# A helical minibinder against the ribonuclease VapC

A tryptophan sits among leucines, valines and a phenylalanine in a hydrophobic patch edged with arginines. This is our site on VapC, a bacterial ribonuclease, and facing it is a 75-residue minibinder.

The target: MSLLVDTSVWSLAFRRDGQQGVPEVGALRAALQGADQVFTTGLVLQEVLQGFAGPKNRDELVERLSVLAFLQPDKQDHIAAAGIRNSCRRRGVQIGTIDALLIQLCQRYDLTLLTTDQDFQAASQHVDVRLWV

The starting binder: MTAEEVLREFEPIVGRIGEDGPAGEEARRRTRYAGILAFIEADDEDAERVVRFLAREARRYDRELAEVFERAVRR

Predicted structure:
């Protein structure tokens, strides 16, 4: 199983008090210990870093996360993501620009999205995305 | 998870980083992820010990990975 991990899960995993009783953090740990591949994106990295205090903590996080596979969207990914967001909106589901891009990358690379954000559950009713549950 | 538990779990894995085939590929992947896992699981002092161990072991097989770990612990 290959996971694309979003900001919500990384943020909880990196906070000492954010890890307890969160199944999605447990799934991340299991993936990091096992045979699964773990992916992220530069936008997710940016969001995680925006939550850290001080430049020193930021530099340490960047160095440690640099070993992950980072997916880089191309122009066609952005075009498709716009379509995904518009399709969700027609069905009454609002997702953000980054959310739609993550869905597109999961489709392109056949990944399972690991997230605590319930908006993805709603989106999955209308667009093709596999969520870790 | 303590630093001792992480080191005990990963020591046999890092010894396989240089192997060809699926076992070596898995060992290299798990070693790459061990630094992140230590950052998630351990206190700063314990995480530093784990990353120093990983850097030492990776140096024998994967210079670029070793340098990533070494930068992460340099003060």
């Amino acid at each position: 199983m290959s996971l694309l991990v979003d900001t919500s899960v990384w943020s909880l995993a990196f906070r000492r008090d954010g890890q307890q009783g969160v199944p999605e953090v447990g799934a991340l740990r299991a993936a990091l210990q096992g045979a699964d591949q773990v992916f992220t994106t530069g936008l997710v990295l940016q969001e995680v870093l925006q939550g850290f205090a001080g430049p020193k903590n930021r530099d340490e996080l960047v160095e440690r996360l640099s070993v992950l596979a980072f997916l880089q969207p191309d122009k066609q990914d952005h075009i498709a993501a716009a379509g995904i967001r518009n399709s969700c909106r027609r069905r009454g589901v609002q997702i953000g620009t980054i959310d739609a891009l993550l869905i597109q990358l999961c489709q392109r690379y056949d990944l399972t999205l690991l997230t605590t954000d319930q908006d993805f559950q709603a989106a999955s009713q209308h667009v093709d995305v596999r969520l870790w549950v | 998870m303590t630093a001792e538990e992480v080191l005990r779990e990963f020591e046999p894995i890092v010894g396989r980083i240089g192997e060809d085939g699926p076992a070596g590929e898995e060992a290299r992947r798990r070693t790459r992820y061990a630094g992140i896992l230590a950052f998630i699981e351990a206190d700063d002092e314990d995480a530093e010990r784990v990353v120093r161990f990983l850097a030492r072991e990776a140096r024998r097989y994967d210079r670029e990975l070793a340098e990533v770990f070494e930068r992460a612990v340099r003060r």

All structures and binding effects here are computed, and only experiments could confirm them.

At the outset, the binder lays its second helix across the patch, with its fourth helix alongside. We compare each variant with the working design, meaning the best so far.

## R29Y/Y33R/L37D

R29Y/Y33R/L37D is predicted to bind far worse. Binder Tyr33 originally rests against target Leu32, Val38 and Leu68, and binder Leu37 against target Arg29 and Gln33. Charges probably suit these packing positions poorly, though the variant has no reliable pose to inspect.

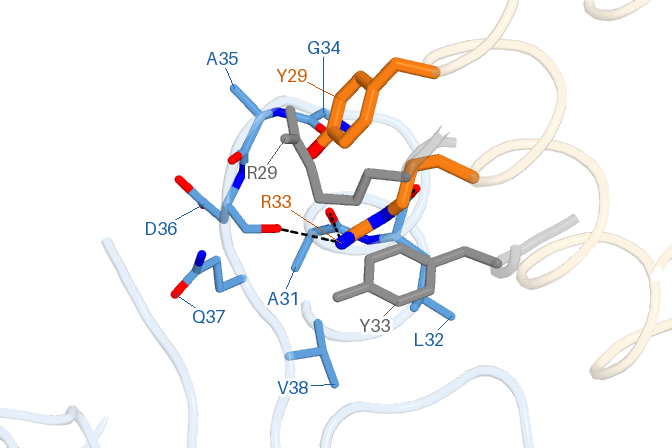
Y33R and R29Y near target Leu32, Ala35 and Val38, with old side chains gray, new ones orange and target residues blue. Each close-up shows one of several predicted models, with close polar atoms joined by dashes; the text follows the consensus of the predictions, so the two can differ.

## I40R/E41P/V51R/L65I

We expect a much weaker binder from I40R/E41P/V51R/L65I, whose placement is uncertain. Arginine replaces an isoleucine lying against target Ala13 and Phe14. Proline removes the acid that pairs with target Arg29, and may also distort the helix.

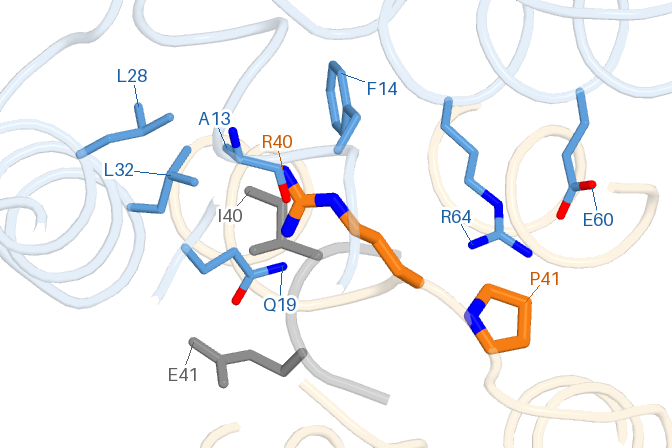
I40R and E41P overlaid on the earlier pose, near target Ala13, Phe14 and Gln19.

## R29Y/Y33W/G35Q/F39T

R29Y/Y33W/G35Q/F39T is predicted to be highly damaging, and no convincing complex emerges. Tryptophan is aromatic, but lacks the hydroxyl that lets binder Tyr33 bond to the target's Val38 backbone. Threonine offers target Arg64 less surface than phenylalanine does.

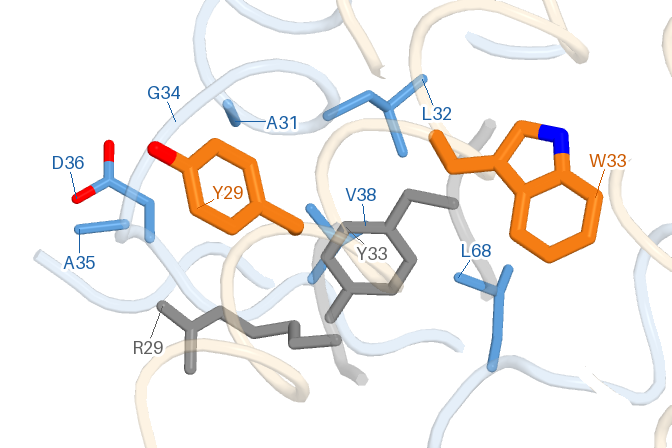
Y33W and R29Y overlaid on the earlier pose, near target Leu32, Ala35 and Val38.

## R29Y/L37S/A47D

With R29Y/L37S/A47D, predicted binding is far worse and the pose unresolved. Binder Arg29 originally hydrogen-bonds to the target's Ala35 backbone, which tyrosine may not manage. Serine is probably too small to replace leucine's packing.

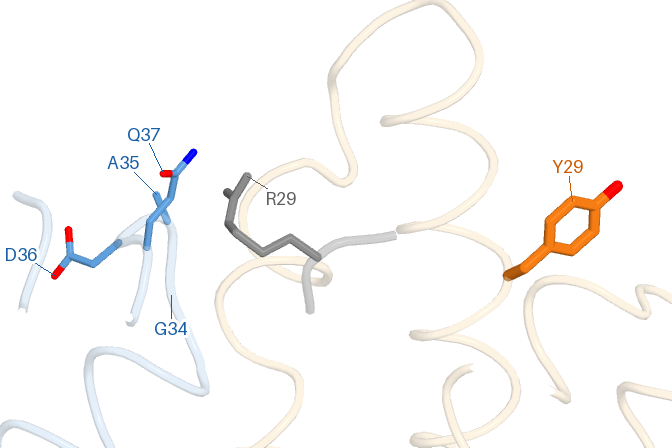
R29Y overlaid on the earlier pose, near target Ala35 and Asp36.

## R32E/F39K/E41R

R32E/F39K/E41R is predicted to be strongly deleterious. Without a dependable pose, we can only suspect repulsion: the new lysine would face target Arg64, and the new arginine would face target Arg29, replacing a salt bridge.

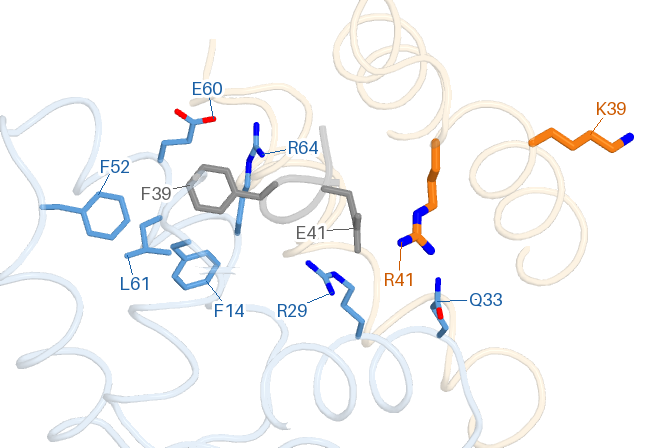
F39K and E41R overlaid on the earlier pose, near target Arg29 and Arg64.

## R32E/I40R/R71F

R32E/I40R/R71F is expected to be a far weaker binder, with no settled position on the target. Charge again replaces the binder's hydrophobic Ile40, and phenylalanine cannot keep binder Arg71's salt bridge to target Glu63.

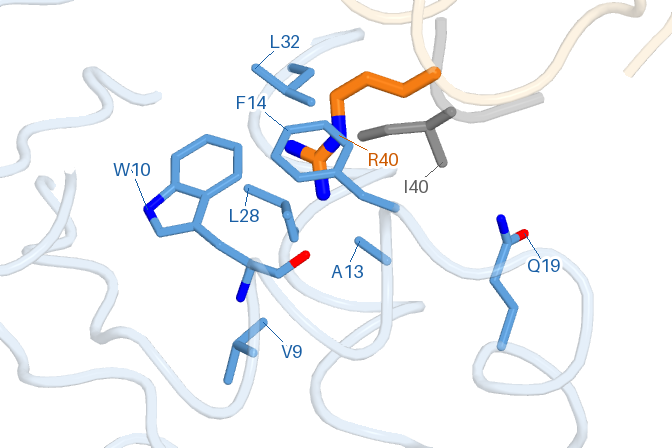
I40R overlaid on the earlier pose, near target Trp10, Ala13 and Phe14.

## E9L/A42L

E9L/A42L is predicted to bind far better. In the binder's first helix, Leu9 settles against target Gln33, which glutamate only grazes. In the loop after the second helix, the backbone of Leu42 gains a hydrogen bond to target Arg16. That bond does not use the side chain, so leucine may help by positioning the loop.

Elsewhere, binder Met1 also meets Gln33, while binder Arg30 loses its bond to it. We cannot credit either substitution alone, and both enter the working design.

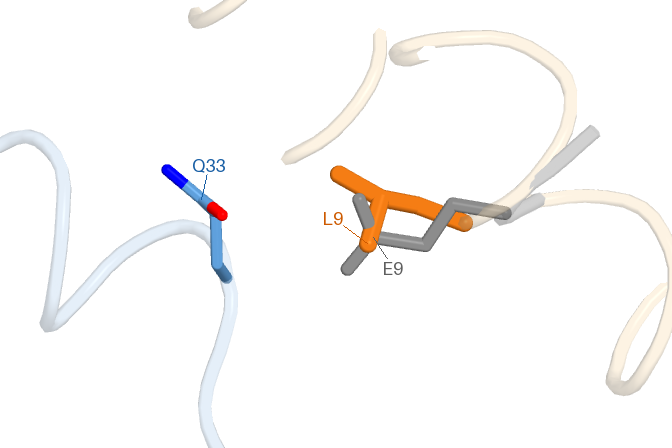
E9L beside target Gln33, with the old binder overlaid on the new pose.

## R30K/R32K/I36M

R30K/R32K/I36M is predicted to be beneficial. Binder Met36 keeps isoleucine's contacts with target Leu32, Val67 and Leu68, and also reaches Trp10, Phe14 and Leu65. Its longer, flexible chain may more than make up for binder Lys32 losing arginine's bond to the Val67 backbone. We carry all three forward.

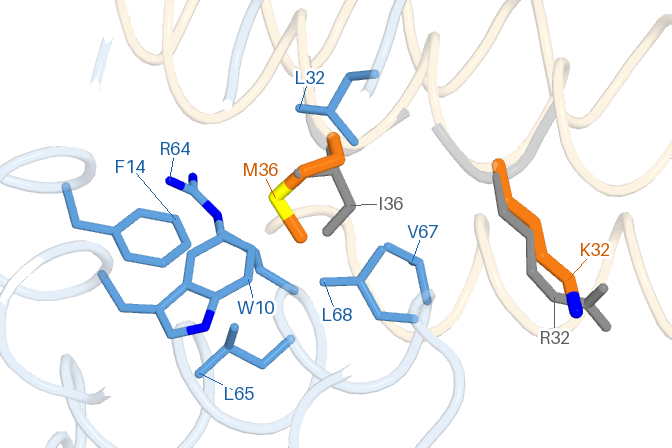
I36M and R32K near target Trp10, Phe14 and Val67.

## K32F/Y33I/D43Q

For K32F/Y33I/D43Q, the prediction is much worse binding, with no trustworthy pose. Binder Lys32 and Asp43 only brush the target beforehand, so losing Tyr33's ring and hydroxyl is the likeliest cause.

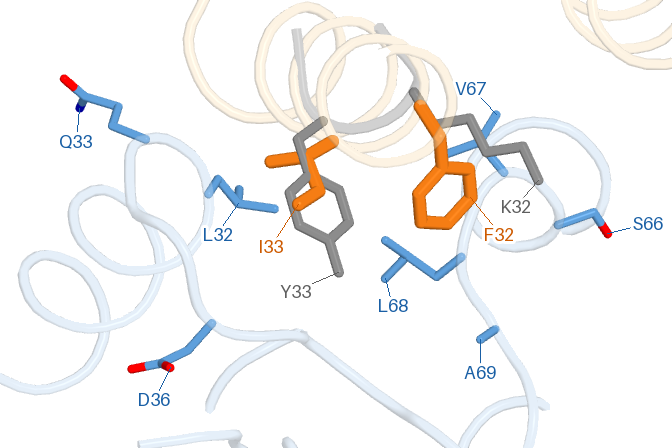
Y33I and K32F overlaid on the earlier pose, near target Leu32, Val67 and Leu68.

## K30N/Y33D/F39W/I40L

K30N/Y33D/F39W/I40L is predicted to be very damaging. Of tyrosine's partners, binder Asp33 retains only target Leu32. Binder Leu40 packs much as isoleucine does, but its backbone bonds to target Arg16 and Gln19 disappear. The tryptophan's added contact with target Val67 apparently cannot compensate.

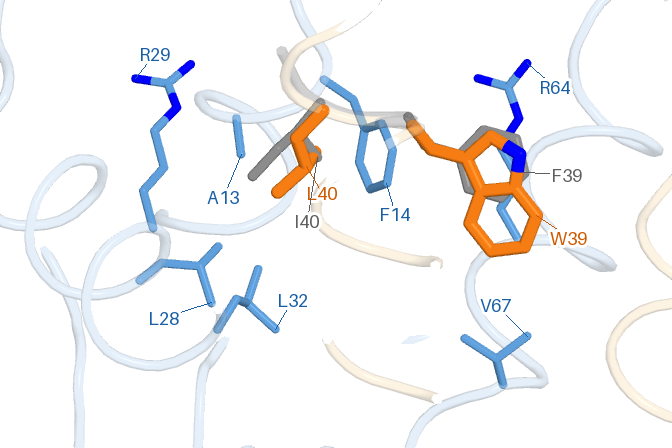
I40L and F39W near target Phe14, Leu28 and Arg64.

## K30Q/D44R

We expect K30Q/D44R to be a weaker binder. In the binder's third helix, Asp44 forms a salt bridge with target Arg64. Arginine pairs with target Glu60 instead, but brings positive charge near Arg64, while binder Glu48 ends up near Glu60. These repulsions plausibly outweigh the new bridge.

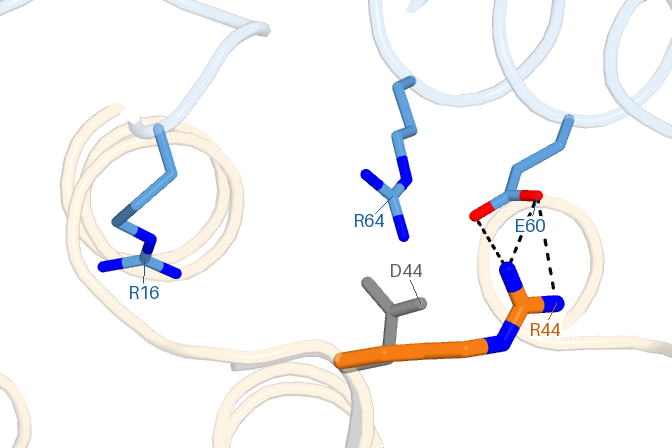
D44R near target Arg16, Glu60 and Arg64.

## L9M/L37S/F39K/R71E

L9M/L37S/F39K/R71E is predicted to bind far worse, and cannot be placed with confidence. In the working design's pose, serine would give up hydrophobic packing, lysine would confront target Arg64, and glutamate would confront target Glu63.

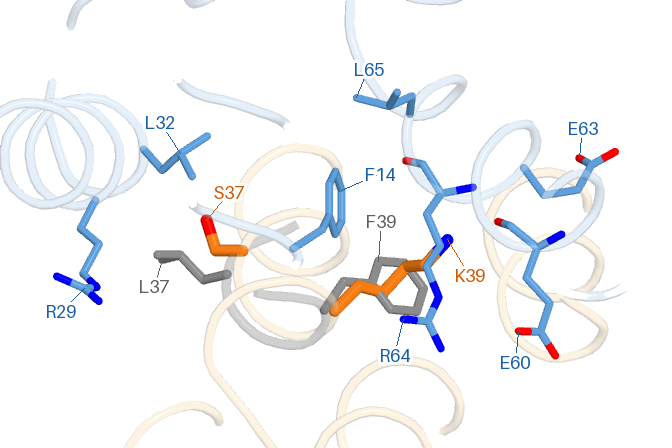
L37S and F39K overlaid on the earlier pose, near target Arg29, Leu32 and Arg64.

## V6I/A34L/G35M/M36I

V6I/A34L/G35M/M36I is predicted to be advantageous. Binder Met35 lies against target Arg64 and Val67, where glycine makes no lasting contact. Position 36 returns to isoleucine and its shorter reach, and binder Asp44 loses its salt bridge.

The new packing may offset those losses, and replacing glycine may steady the helix. Binder Ile6 and Leu34 have no stable target contact, so any contribution is probably indirect. All four join the working design.

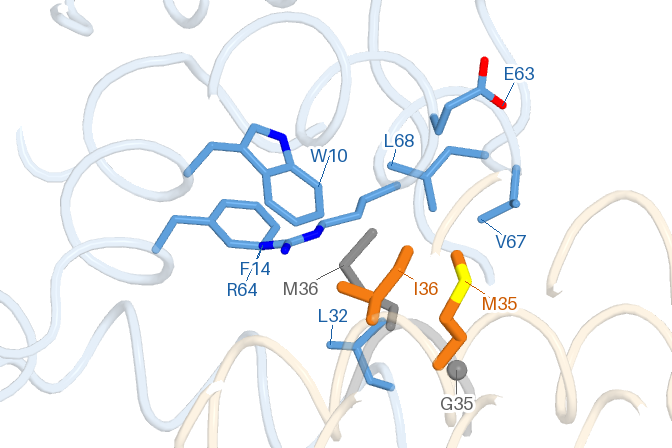
M36I and G35M near target Trp10, Arg64 and Val67.

## R29H/K30L

R29H/K30L is predicted to be deleterious. Binder Arg29 now leans on target Gln37, which the shorter histidine hardly reaches, and binder Tyr33 loses that partner too. Position 30 stays peripheral, so looser packing around Gln37 may be responsible.

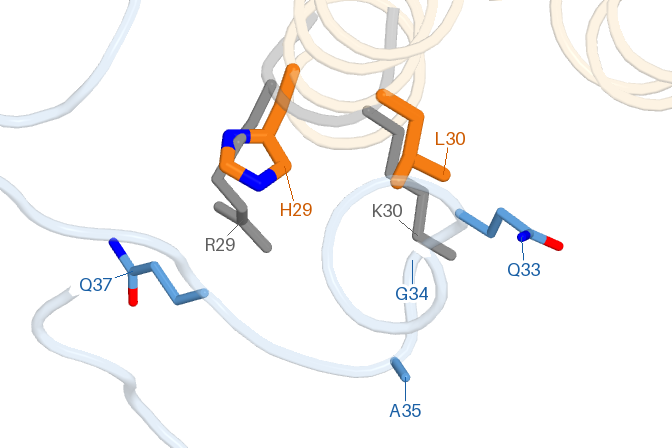
K30L and R29H near target Gln33, Gly34 and Gln37.

## M1L/Y33V/M35Q

A much weaker binder is expected from M1L/Y33V/M35Q. Binder Val33 still meets target Leu32, but loses Gln37, Val38 and Leu68, along with the hydrogen bond. Binder Gln35 trades methionine's packing for a bond to the target's Arg64 backbone, probably leaving the patch less well covered.

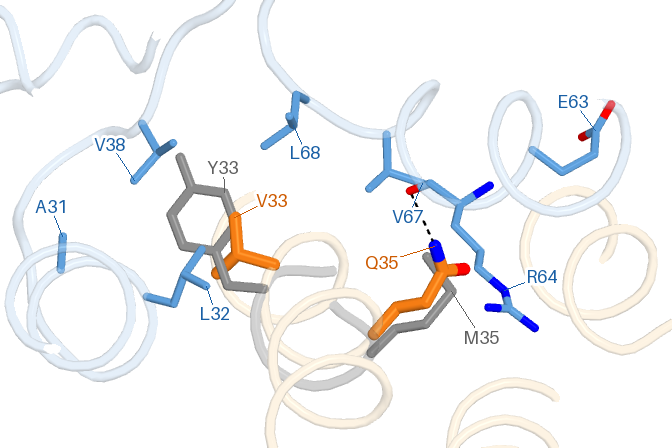
Y33V and M35Q near target Leu32, Val38 and Arg64.

## R29W/M35H/R71K/R74Q

R29W/M35H/R71K/R74Q is predicted to bind much worse. The tryptophan preserves contact with target Gln37, but the histidine loses target Val67. Binder Lys71, though still positive, no longer bridges to target Glu63, perhaps because it is shorter than arginine.

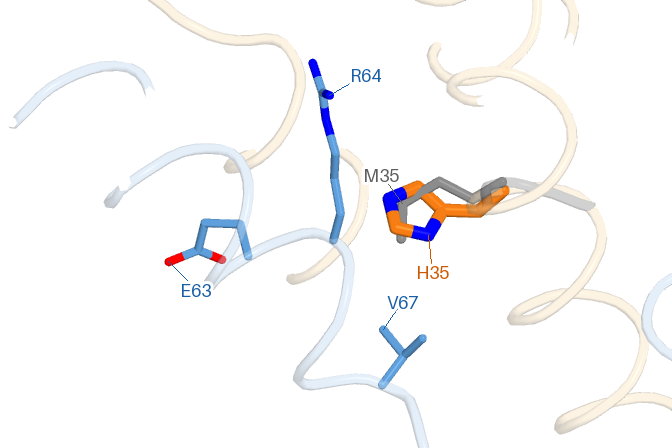
M35H near target Glu63, Arg64 and Val67.

## L37R/D43N

L37R/D43N is predicted to be severely deleterious. Binder Arg37 contacts target Leu32 and Gln33 but loses target Arg29, possibly through repulsion. Binder Met1 and Leu9 also part from Gln33, suggesting that the disturbance spreads.

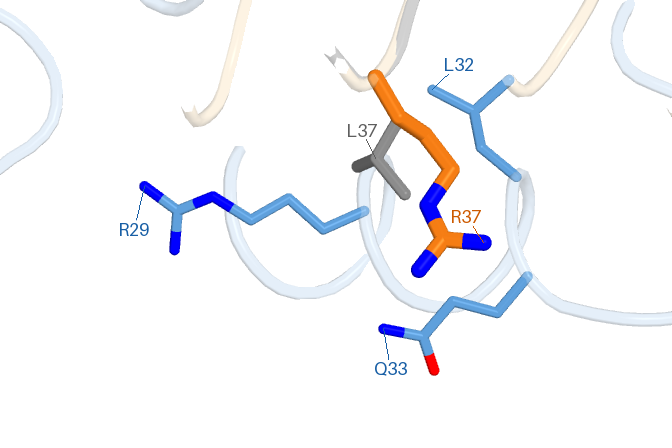
L37R near target Arg29, Leu32 and Gln33.

## Y33K/R71K

With Y33K/R71K, we expect a weaker binder. Binder Lys33 keeps target Leu32 and hydrogen-bonds to the backbone of Ala31, Gly34 and Asp36. These bonds may partly make up for tyrosine's broader packing, but the salt bridge from binder position 71 is also lost.

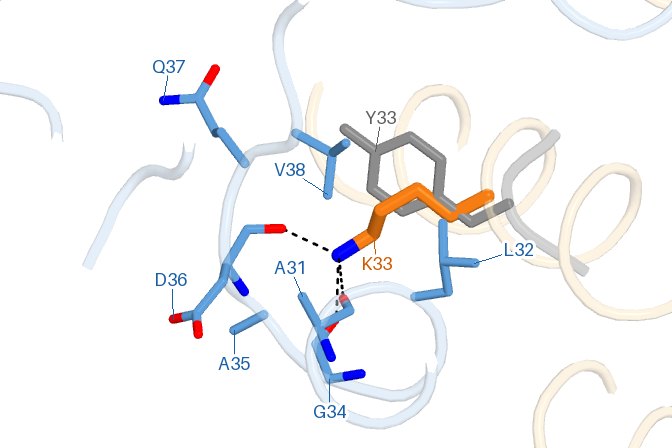
Y33K near target Ala31, Gly34 and Asp36.

## M35R/L37V/E41K

M35R/L37V/E41K is predicted to bind far worse, leaving no credible pose. The new arginine would sit by target Arg64 and the lysine by target Arg29, so repulsion is again a reasonable inference.

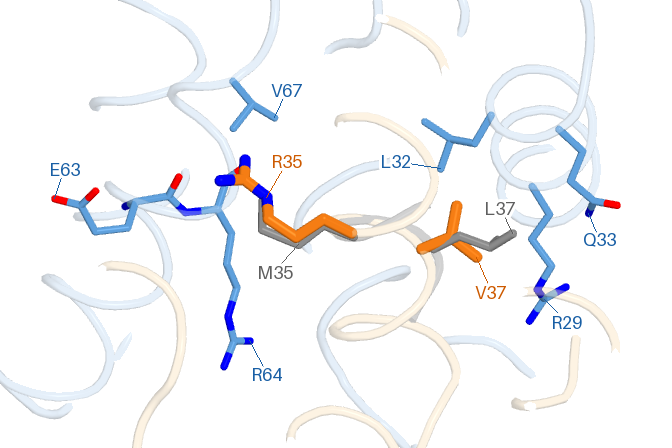
M35R and L37V overlaid on the earlier pose, near target Arg29, Arg64 and Val67.

## V6I/E9L/R30K/R32K/A34L/G35M/A42L

The best design overall carries these net substitutions. It is predicted to bind far better than the start, through a confidently modelled interface.

Its sequence: MTAEEILRLFEPIVGRIGEDGPAGEEARRKTKYLMILAFIELDDEDAERVVRFLAREARRYDRELAEVFERAVRR

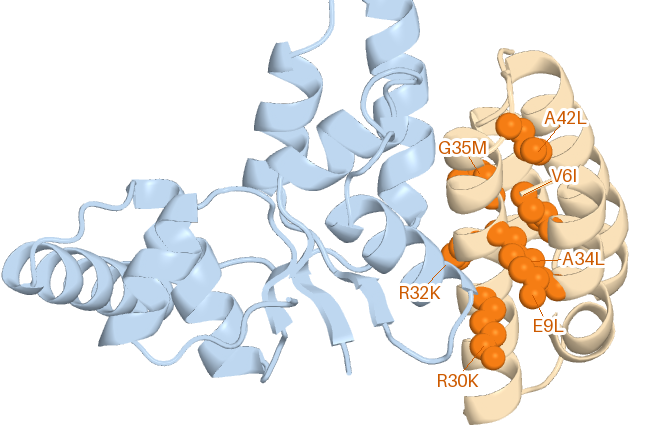
The whole final complex, with the target pale blue, the binder pale orange and side chains that differ from the start as orange spheres.

So what does VapC want from a binder? The predictions favor a largely hydrophobic face on the second helix. Binder Tyr33 covers target Leu32, Val38 and Leu68 while bonding to the Val38 backbone. Beside it, the binder presents Met35, isoleucine or methionine at 36, Leu37, Phe39 and Ile40, with the leucine pair at 9 and 42 favored on the flanks.

Around the rim, the predictions favor opposite charges and long side chains: binder Glu41 against target Arg29, binder Arg71 against target Glu63, and binder Arg29 resting on target Gln37.

They disfavor replacing the binder's Tyr33, making its hydrophobic face smaller or more polar, and placing positive charge beside target Arg29 or Arg64. Because these substitutions always come in groups, each individual preference remains an inference.